Scientist: The target is the PINc domain of PhoH2 from Mycolicibacterium smegmatis.

Its sequence is: RTYVLDTSVLLSDPWACTRFAEHEVVVPLVVISELEAKRHHHELGWFARQALRMFDDMRLEHGRLDQPVPVGTQGGTLHVELNHSDPSVLPAGFRNDSNDARILTVAANLAAEGKHVTLVSKDIPLRV

The starting nanobody, numbered sequentially rather than by an antibody scheme, is: EVQLVESGGGVVQPGGSLRLSCAASGFKFEGSSISWVRQAPGKGPEWVSSIFSYEDDTLYADSVKGRFTISRDNSKNTLYLQMNSLRPEDTALYYCARDIVFEIGNLLQIFIRHSSQGTLVTVSS

Predicted structure:
């Protein structure tokens, strides 16, 4: 399966990308930008910094994150998605420039390739 | 031109079985998710089942789990739906659709890109 993580997931659990067993984890680039925007937030800053540190550590170890890197202990992978931004895969009523729409567009583009995609949000426990 | 052509509908008694087929052309079948959708008389469309690029990666509506089996044959560009233990409430127009299917949390999102005309399945005594 393919799991697309939104920002709220990483602000709730900075290490969420390690919890998807053998599956593919995708972090849209806009999610990284939102974490950076929260780096010094009074309440959320600690969580944002832990998530960003984890990505920085992975980048140092593997050289780049725009290609899949191993995560966890069960054969899972993670990458930061720089592409899959074509809005035409969505009905016109869902297209806009918001960060939520950009994340949705990544999920829809991956699904259009026949992948089984789940977009993970903070409203859903990560330990399922 | 994308085309989806279904077959296999008919009249069957409760408890019976039918197998629907959907022949696809005009797109890369093996790299697409494909779904079965049904529409009972006087009702809106109801999603039935989806299959992703991998043949064993499937989803079913709760109403058909354990009774219906979706499958694909990429060498023939054909989608199948094996329907067993049919009930009167399964009576509907069944069509196949090339769609974008993904989950947000536990909620299924389906955006139909192309669909077939449909084949009627009637389950009655």
């Amino acid at each position: 399966r393919t799991y697309v993580l939104d920002t709220s997931v990483l602000l709730s659990d900075p290490w969420a990308c390690t919890r998807f067993a053998e599956h593919e984890v995708v972090v849209p680039l806009v999610v990284i930008s939102e974490l950076e925007a929260k780096r010094h937030h009074h309440e959320l800053g600690w969580f944002a910094r832990q998530a960003l540190r984890m990505f920085d550590d992975m980048r140092l170890e593997h050289g780049r994150l725009d290609q899949p890197v191993p995560v966890g202990t069960q054969g899972g992978t993670l990458h930061v998605e720089l592409n899959h931004s074509d809005p035409s895969v969505l009905p016109a009523g869902f297209r806009n420039d918001s960060n939520d729409a950009r994340i949705l567009t990544v999920a829809a583009n991956l699904a259009a390739e026949g992948k089984h995609v789940t977009l993970v949000s903070k409203d859903i426990p990560l330990r399922v | 031109e994308v085309q989806l052509v279904e077959s296999g509908g008919g009249v069957v008694q409760p408890g019976g079985s039918l197998r629907l087929s959907c022949a696809a052309s005009g797109f890369k079948f093996e790299g697409s998710s494909i779904s079965w959708v049904r529409q009972a008389p006087g009702k809106g469309p109801e999603w039935v089942s989806s299959i992703f690029s991998y043949e064993d990666d499937t989803l079913y509506a709760d109403s058909v789990k354990g009774r219906f089996t979706i499958s694909r044959d990429n060498s023939k560009n054909t989608l199948y739906l094996q329907m067993n233990s049919l009930r009167p409430e399964d009576t509907a127009l069944y069509y196949c659709a090339r769609d974008i299917v993904f989950e947000i949390g536990n909620l299924l999102q389906i955006f139909i890109r192309h669909s077939s005309q449909g084949t009627l399945v009637t389950v009655s005594s």

Colleague: All structures and outcomes here are computed, so verdicts on binding describe predicted interface quality and rest on no experiment.

Scientist: What does G31S+S53G do in the binder's first and second loops, CDR1 and CDR2?

Colleague: The modelled interface is about as good as before. Binder S31 loses the backbone hydrogen bond that glycine makes with target G114. G53 keeps its own backbone bond to G114 but lacks serine's additional bond and packing. New contacts may compensate: binder Y54 rests on target G114 and K115, and binder D57 forms a salt bridge with target R1. The starting sequence remains the working design.

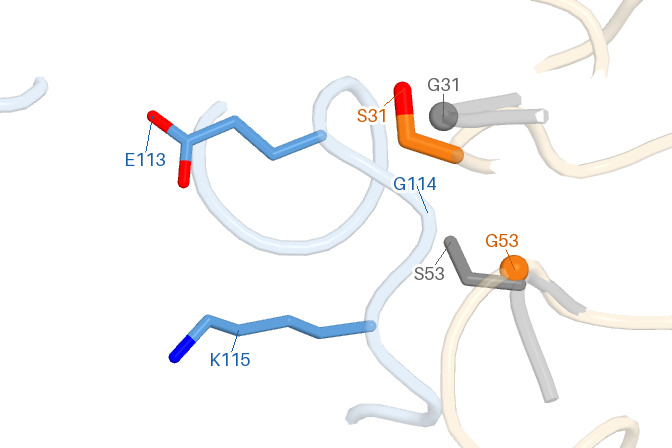
G31S+S53G beside target E113, G114 and K115, with old side chains in gray, new ones in orange and target residues in blue. In every panel, a dashed line is a polar contact in that particular model; only those that persist from model to model count as bonds in the text.

Scientist: And F102D+I104R, in CDR3?

Colleague: That mutant is a far poorer predicted binder, with no reliable placement on the target. In the working design, binder F102 lies against target L104, A108, A111 and V117, while binder I104 meets target L119. These partners are all nonpolar, so they probably cannot repay the cost of stripping water from charged side chains.

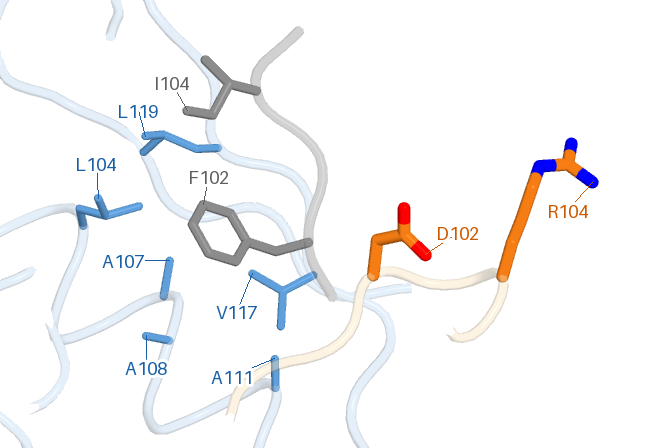
F102D+I104R with target L104, A107, A108, A111, V117 and L119.

Scientist: How about F52S+S53T?

Colleague: The modelled interface deteriorates sharply, and the binder's position becomes uncertain. Binder F52 normally covers target G114, K115 and H116, while S53 hydrogen-bonds to G114. Removing the ring may leave that target loop unsupported, or threonine's extra methyl may crowd it.

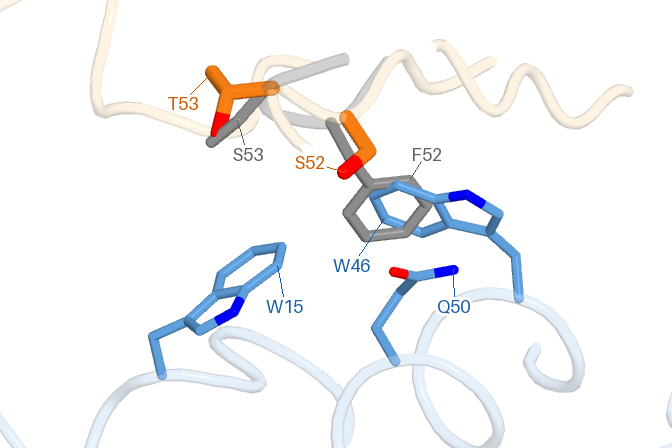
F52S+S53T, with the old binder laid onto the new pose, near target W15, W46 and Q50.

Scientist: What comes of F102I+I104Y?

Colleague: It is a better predicted binder and becomes the working design. Binder I102 sits on target A107 and A108, a smaller patch than phenylalanine covers. Binder Y104 keeps the contact with target L119, reaches S121, P125 and R127, and hydrogen-bonds with D123 and R127. Meanwhile, binder G105 loses its backbone bond to L119, and F52 loses contact with target G114 and K115. Either the fit of isoleucine against the helix or tyrosine's reach could explain the gain.

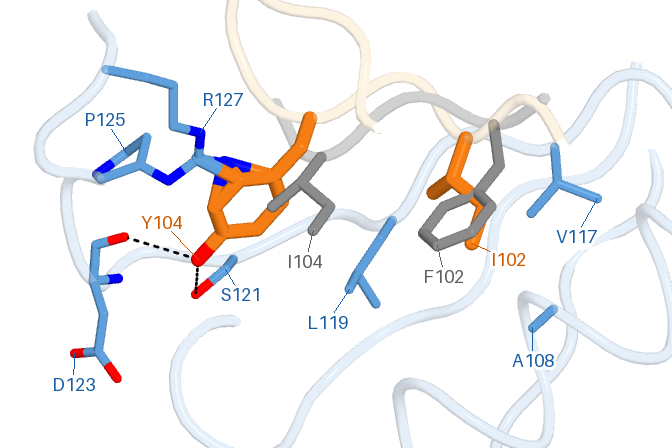
F102I+I104Y with target A108, V117, L119, S121, D123, P125 and R127.

Scientist: From there, what does S53G+I102L give?

Colleague: A poorer predicted binder. Binder G53 retains the backbone bond with target G114 but gives up serine's other bonds to E113 and G114. L102 touches target A107 and V117 instead of A107 and A108. Binder Y104 also leaves target L119 and P125, although it gains a bond to I124. The missing hydroxyl and leucine's different branching are both plausible causes.

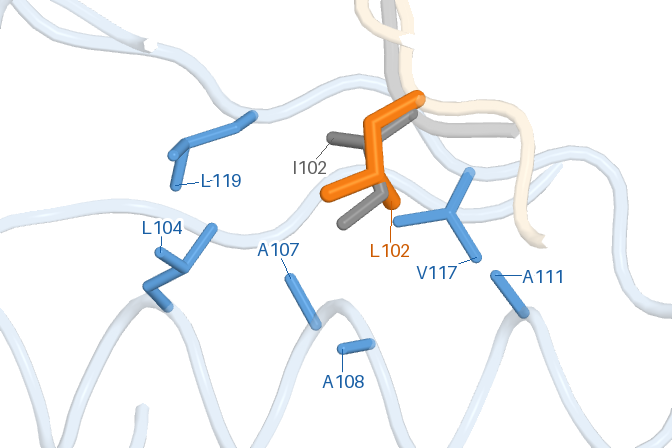
I102L among target L104, A107, A108, A111, V117 and L119.

Scientist: What about S33T+Y54T?

Colleague: The modelled interface deteriorates badly, leaving no trustworthy arrangement of the two proteins. Beforehand, binder S33 only grazes target A111 and G114, and Y54 has no consistent partner, so their contacts do not explain the loss.

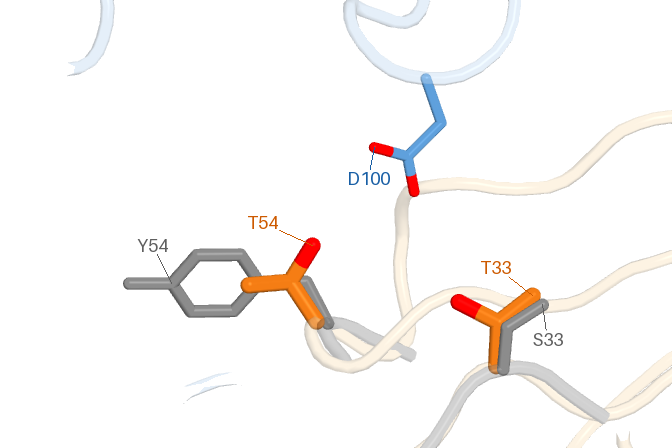
S33T+Y54T near target D100, with the old binder superimposed on the new pose.

Scientist: And Y54T+I102L?

Colleague: This mutant is a poorer predicted binder. Neither residue at binder position 54 holds a lasting contact. L102 keeps target A107 and A108 and adds V117. Elsewhere, binder L59 leaves target H116, and Y104 trades target P125 for L126 and V128. Both leucine mutants fall behind, which suggests that isoleucine suits position 102 better, though neither isolates that substitution.

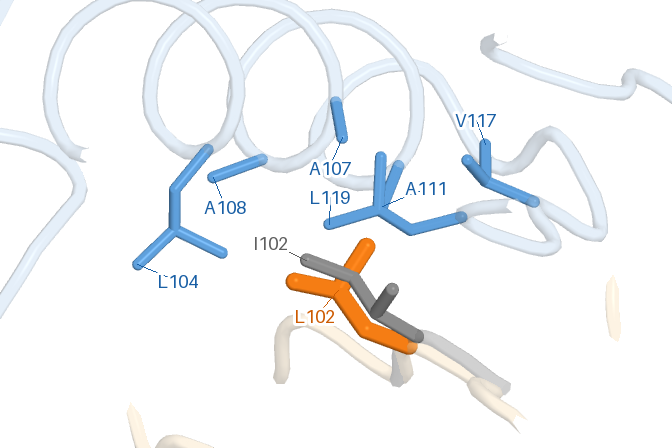
I102L with target A107, A108, V117 and their neighbours.

Scientist: What does F111W do by itself, further along CDR3?

Colleague: The modelled interface holds level, and the working design keeps F111. That ring nestles against target L90, P91 and F94. Tryptophan retains L90 and P91, exchanges F94 for A108, and hydrogen-bonds to the backbone of V89. Binder Y104 loses target L119 but gains I124 and L126. The larger ring seems to redistribute contacts without a net benefit.

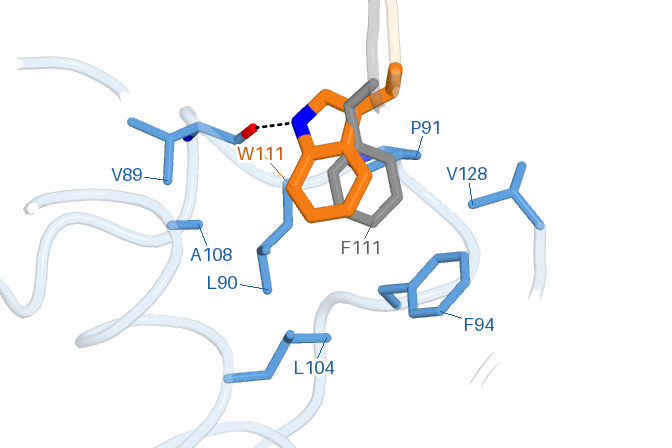
F111W with target V89, L90, P91, F94 and A108.

Scientist: How does F52H+E103Y fare?

Colleague: The modelled interface deteriorates. Binder E103 forms a salt bridge with target R1 and a hydrogen bond with H116. Tyrosine loses both, while preserving the backbone pairing with target V117 and L119. At binder position 52, histidine contacts target G114 in place of H116. The binder shifts, and its G31 and S53 lose their bonds to G114. Losing the negative charge may matter, but so may the altered fit against the loop.

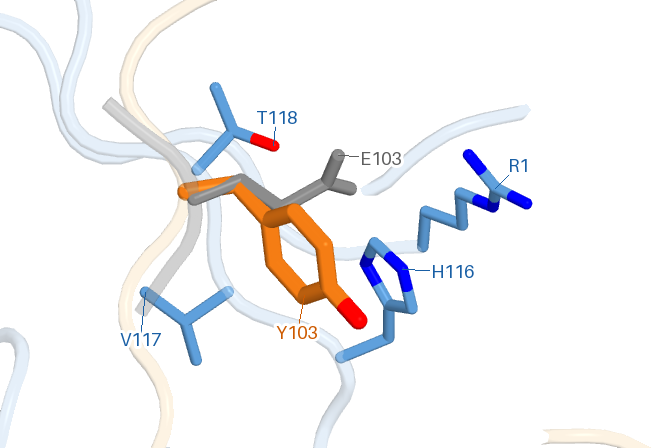
E103Y with target R1, H116, V117 and T118.

Scientist: What happens with S32Y+N106Y?

Colleague: It is a much poorer predicted binder and cannot be placed with confidence. Binder S32 just brushes target E113 and G114, and N106 makes no stable contact. Little direct contact is at stake, so the bulky rings may instead disturb the binder's loops.

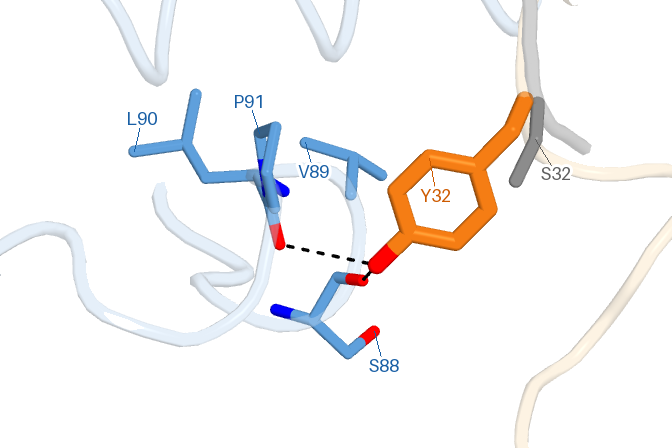
S32Y near target S88, V89, L90 and P91, with the old binder overlaid on the new pose.

Scientist: And Y104I+F111W?

Colleague: Predicted binding is essentially unchanged, so the working design stays. Binder I104 keeps only target L119 from tyrosine's broad set of partners. W111 again loses target F94 while gaining V89 and A108. Since F111W alone is also neutral, tyrosine's extra contacts appear to add little, at least alongside tryptophan.

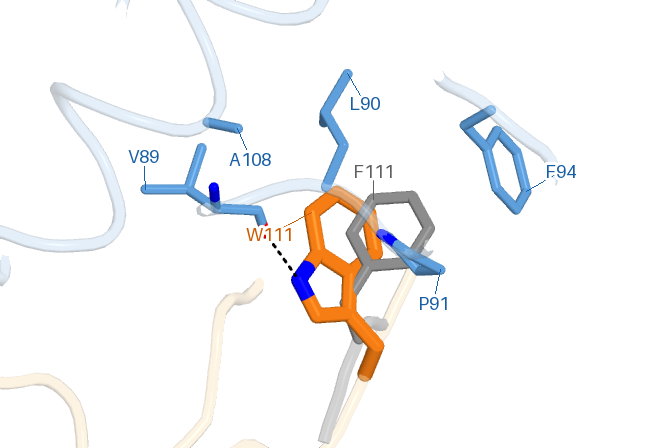
F111W beside target V89, L90, P91, F94 and A108.

Scientist: What about E103L+F111W?

Colleague: The modelled interface deteriorates severely, and no dependable pose emerges. This working design tolerates F111W alone, which points to E103L or its combination with tryptophan. Leucine cannot replace glutamate's salt bridge to target R1 or its hydrogen bond to H116.

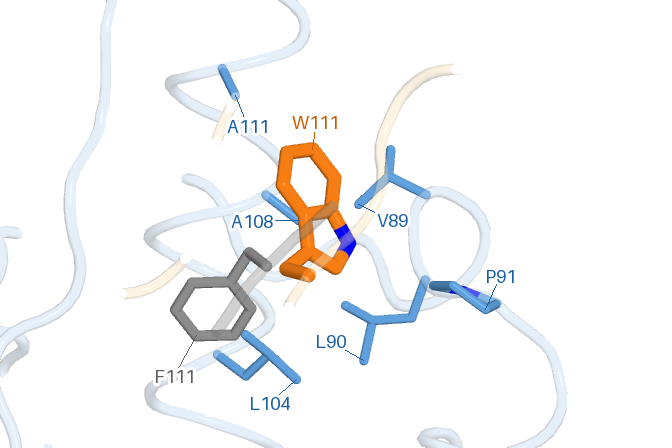
F111W near target V89, L90, P91 and A108, with the old binder laid onto the new pose.

Scientist: How does F52N+F111L turn out?

Colleague: It is a far poorer predicted binder, without a credible binding position. Two aromatic contacts are replaced at once, binder F52 on target H116 and binder F111 on target L90, P91 and F94. The smaller side chains probably cover these surfaces less well, though their effects cannot be separated.

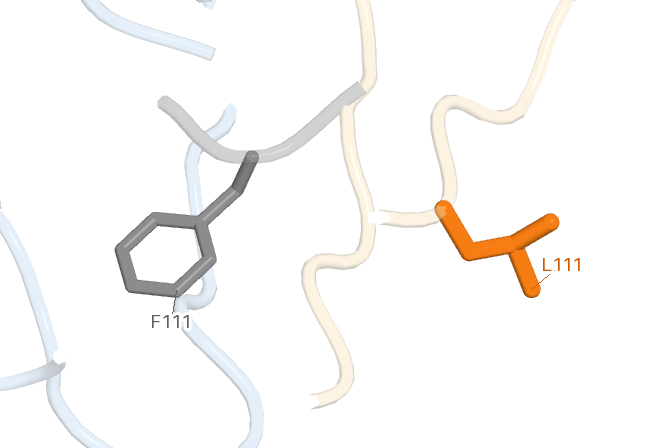
F111L, with the old binder overlaid on the new pose and no target residue close enough to draw.

Scientist: What does S33T+Y104I do?

Colleague: The modelled interface improves slightly, making this the working design. Binder T33 skims target A111 and G114, as serine does, and now K115 too. I104 retains target L119 but gives up tyrosine's other packing and hydrogen bonds. The contacts offer no clear reason for the gain, and they show that touching more of the target need not make a better design.

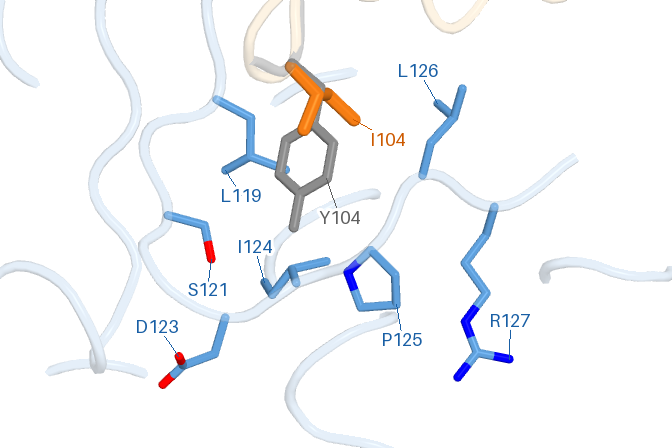
Y104I with target L119, S121 and D123 through R127.

Scientist: And S32Y on its own?

Colleague: The modelled interface deteriorates greatly, with the binder's placement left unresolved. Binder S32 has only a glancing contact with target G114, yet this substitution alone is enough. Perhaps tyrosine lacks room there, or distorts CDR1 beside G31, whose backbone bonds to the target.

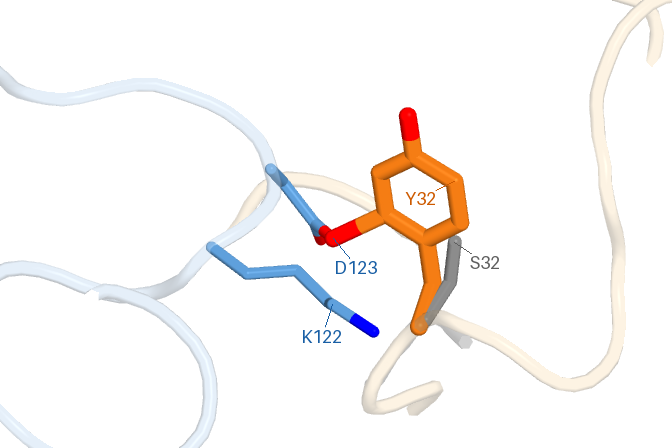
S32Y near target K122 and D123, with the old binder superimposed on the new pose.

Scientist: What about F52Y, which adds a hydroxyl?

Colleague: That mutant is a poorer predicted binder. The ring still lies on target K115 and H116, but binder G31 and S53 both lose their backbone-to-backbone bonds with target G114. Accommodating the hydroxyl may nudge the loops out of hydrogen-bonding alignment.

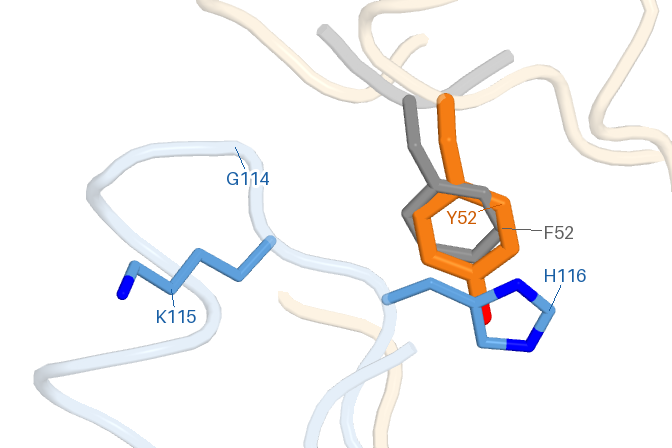
F52Y against target G114, K115 and H116.

Scientist: How does I102V+E103L do?

Colleague: It is a much poorer predicted binder, with no convincing pose. Valine shortens the side chain resting on target A107 and A108, while leucine removes glutamate's polar links to target R1, H116 and T118. Every mutant replacing binder E103 has lost ground, consistent with a need for glutamate, although each carries another substitution.

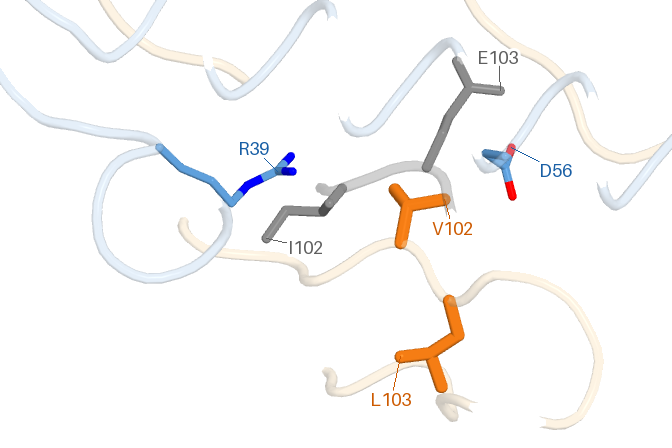
I102V+E103L near target R39 and D56, with the old binder laid onto the new pose.

Scientist: What does Y54T give by itself?

Colleague: The modelled interface improves, and this becomes the working design. Binder Y54 scarcely reaches target G114 and T54 has no regular partner, so direct contacts do not account for it. The earlier S33T+Y54T mutant, which fares so badly, differs from this one only in having Y104 rather than I104. The value of these threonines therefore appears to depend on CDR3.

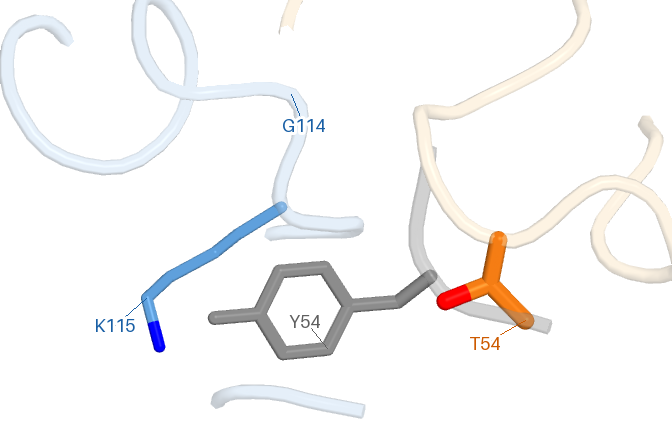
Y54T with target G114 and K115.

Scientist: And F111W in this background?

Colleague: Now it makes a far poorer predicted binder. With F111 seated on target L90, P91 and F94 the complex has a defined pose, but with tryptophan it has no reliable one. The tolerated Y104I+F111W mutant differs only in lacking the threonines at 33 and 54. They may favor a fit with less room for the larger ring, though the contacts do not show this.

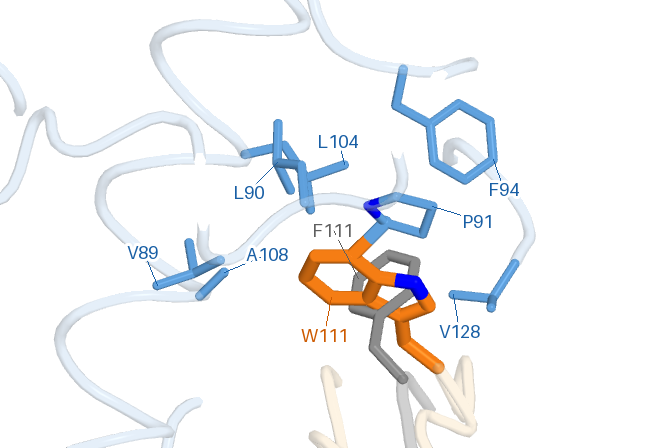
F111W among target V89, L90, P91, F94, L104, A108 and V128.

Scientist: Which design comes out best overall?

Colleague: The one carrying S33T+Y54T+F102I, with position 104 back at its original isoleucine. It is a far better predicted binder than the start, although confidence in its interface is moderate.

Its sequence is: EVQLVESGGGVVQPGGSLRLSCAASGFKFEGSTISWVRQAPGKGPEWVSSIFSTEDDTLYADSVKGRFTISRDNSKNTLYLQMNSLRPEDTALYYCARDIVIEIGNLLQIFIRHSSQGTLVTVSS

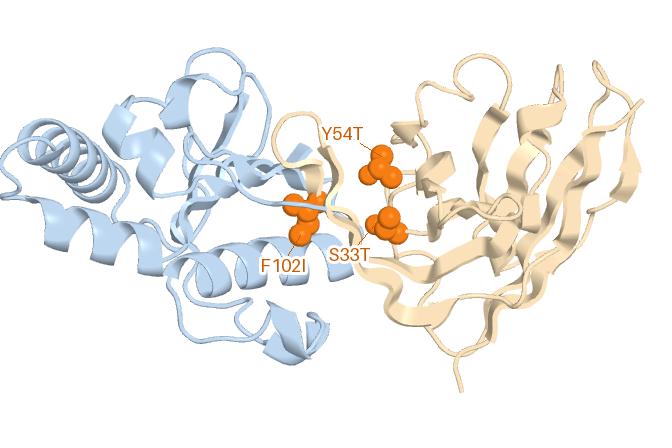
The whole final complex, with the target pale blue, the binder pale orange and the side chains changed by S33T+Y54T+F102I as orange spheres.

Scientist: So what does this target want from a binder?

Colleague: The predictions favor backbone pairing supported by well-fitted side chains. Binder E103 pairs with the target strand at V117 and L119, while its acidic group engages R1, H116 and T118. Nonpolar residues carry the rest of the CDR3 contact: I100 on target V89, A108 and A112, I102 on A107 and A108, I104 on L119, and F111 on L90, P91 and F94.

At the target's G114 to H116 loop, they favor small residues, binder G31 and S53, bonding to G114. A plain phenyl ring at binder 52 covers K115 and H116, helped at H116 by binder D57 and L59. Threonines at 33 and 54 are favored alongside I104, despite making little contact.

The predictions argue against tyrosine at binder 32 or 52, and tryptophan at 111 once both threonines are present. Paired substitutions also caution against charges at 102 and 104, leucine at 102, and replacing E103. A substitution tolerated in one design needs checking again whenever the rest of the binder changes.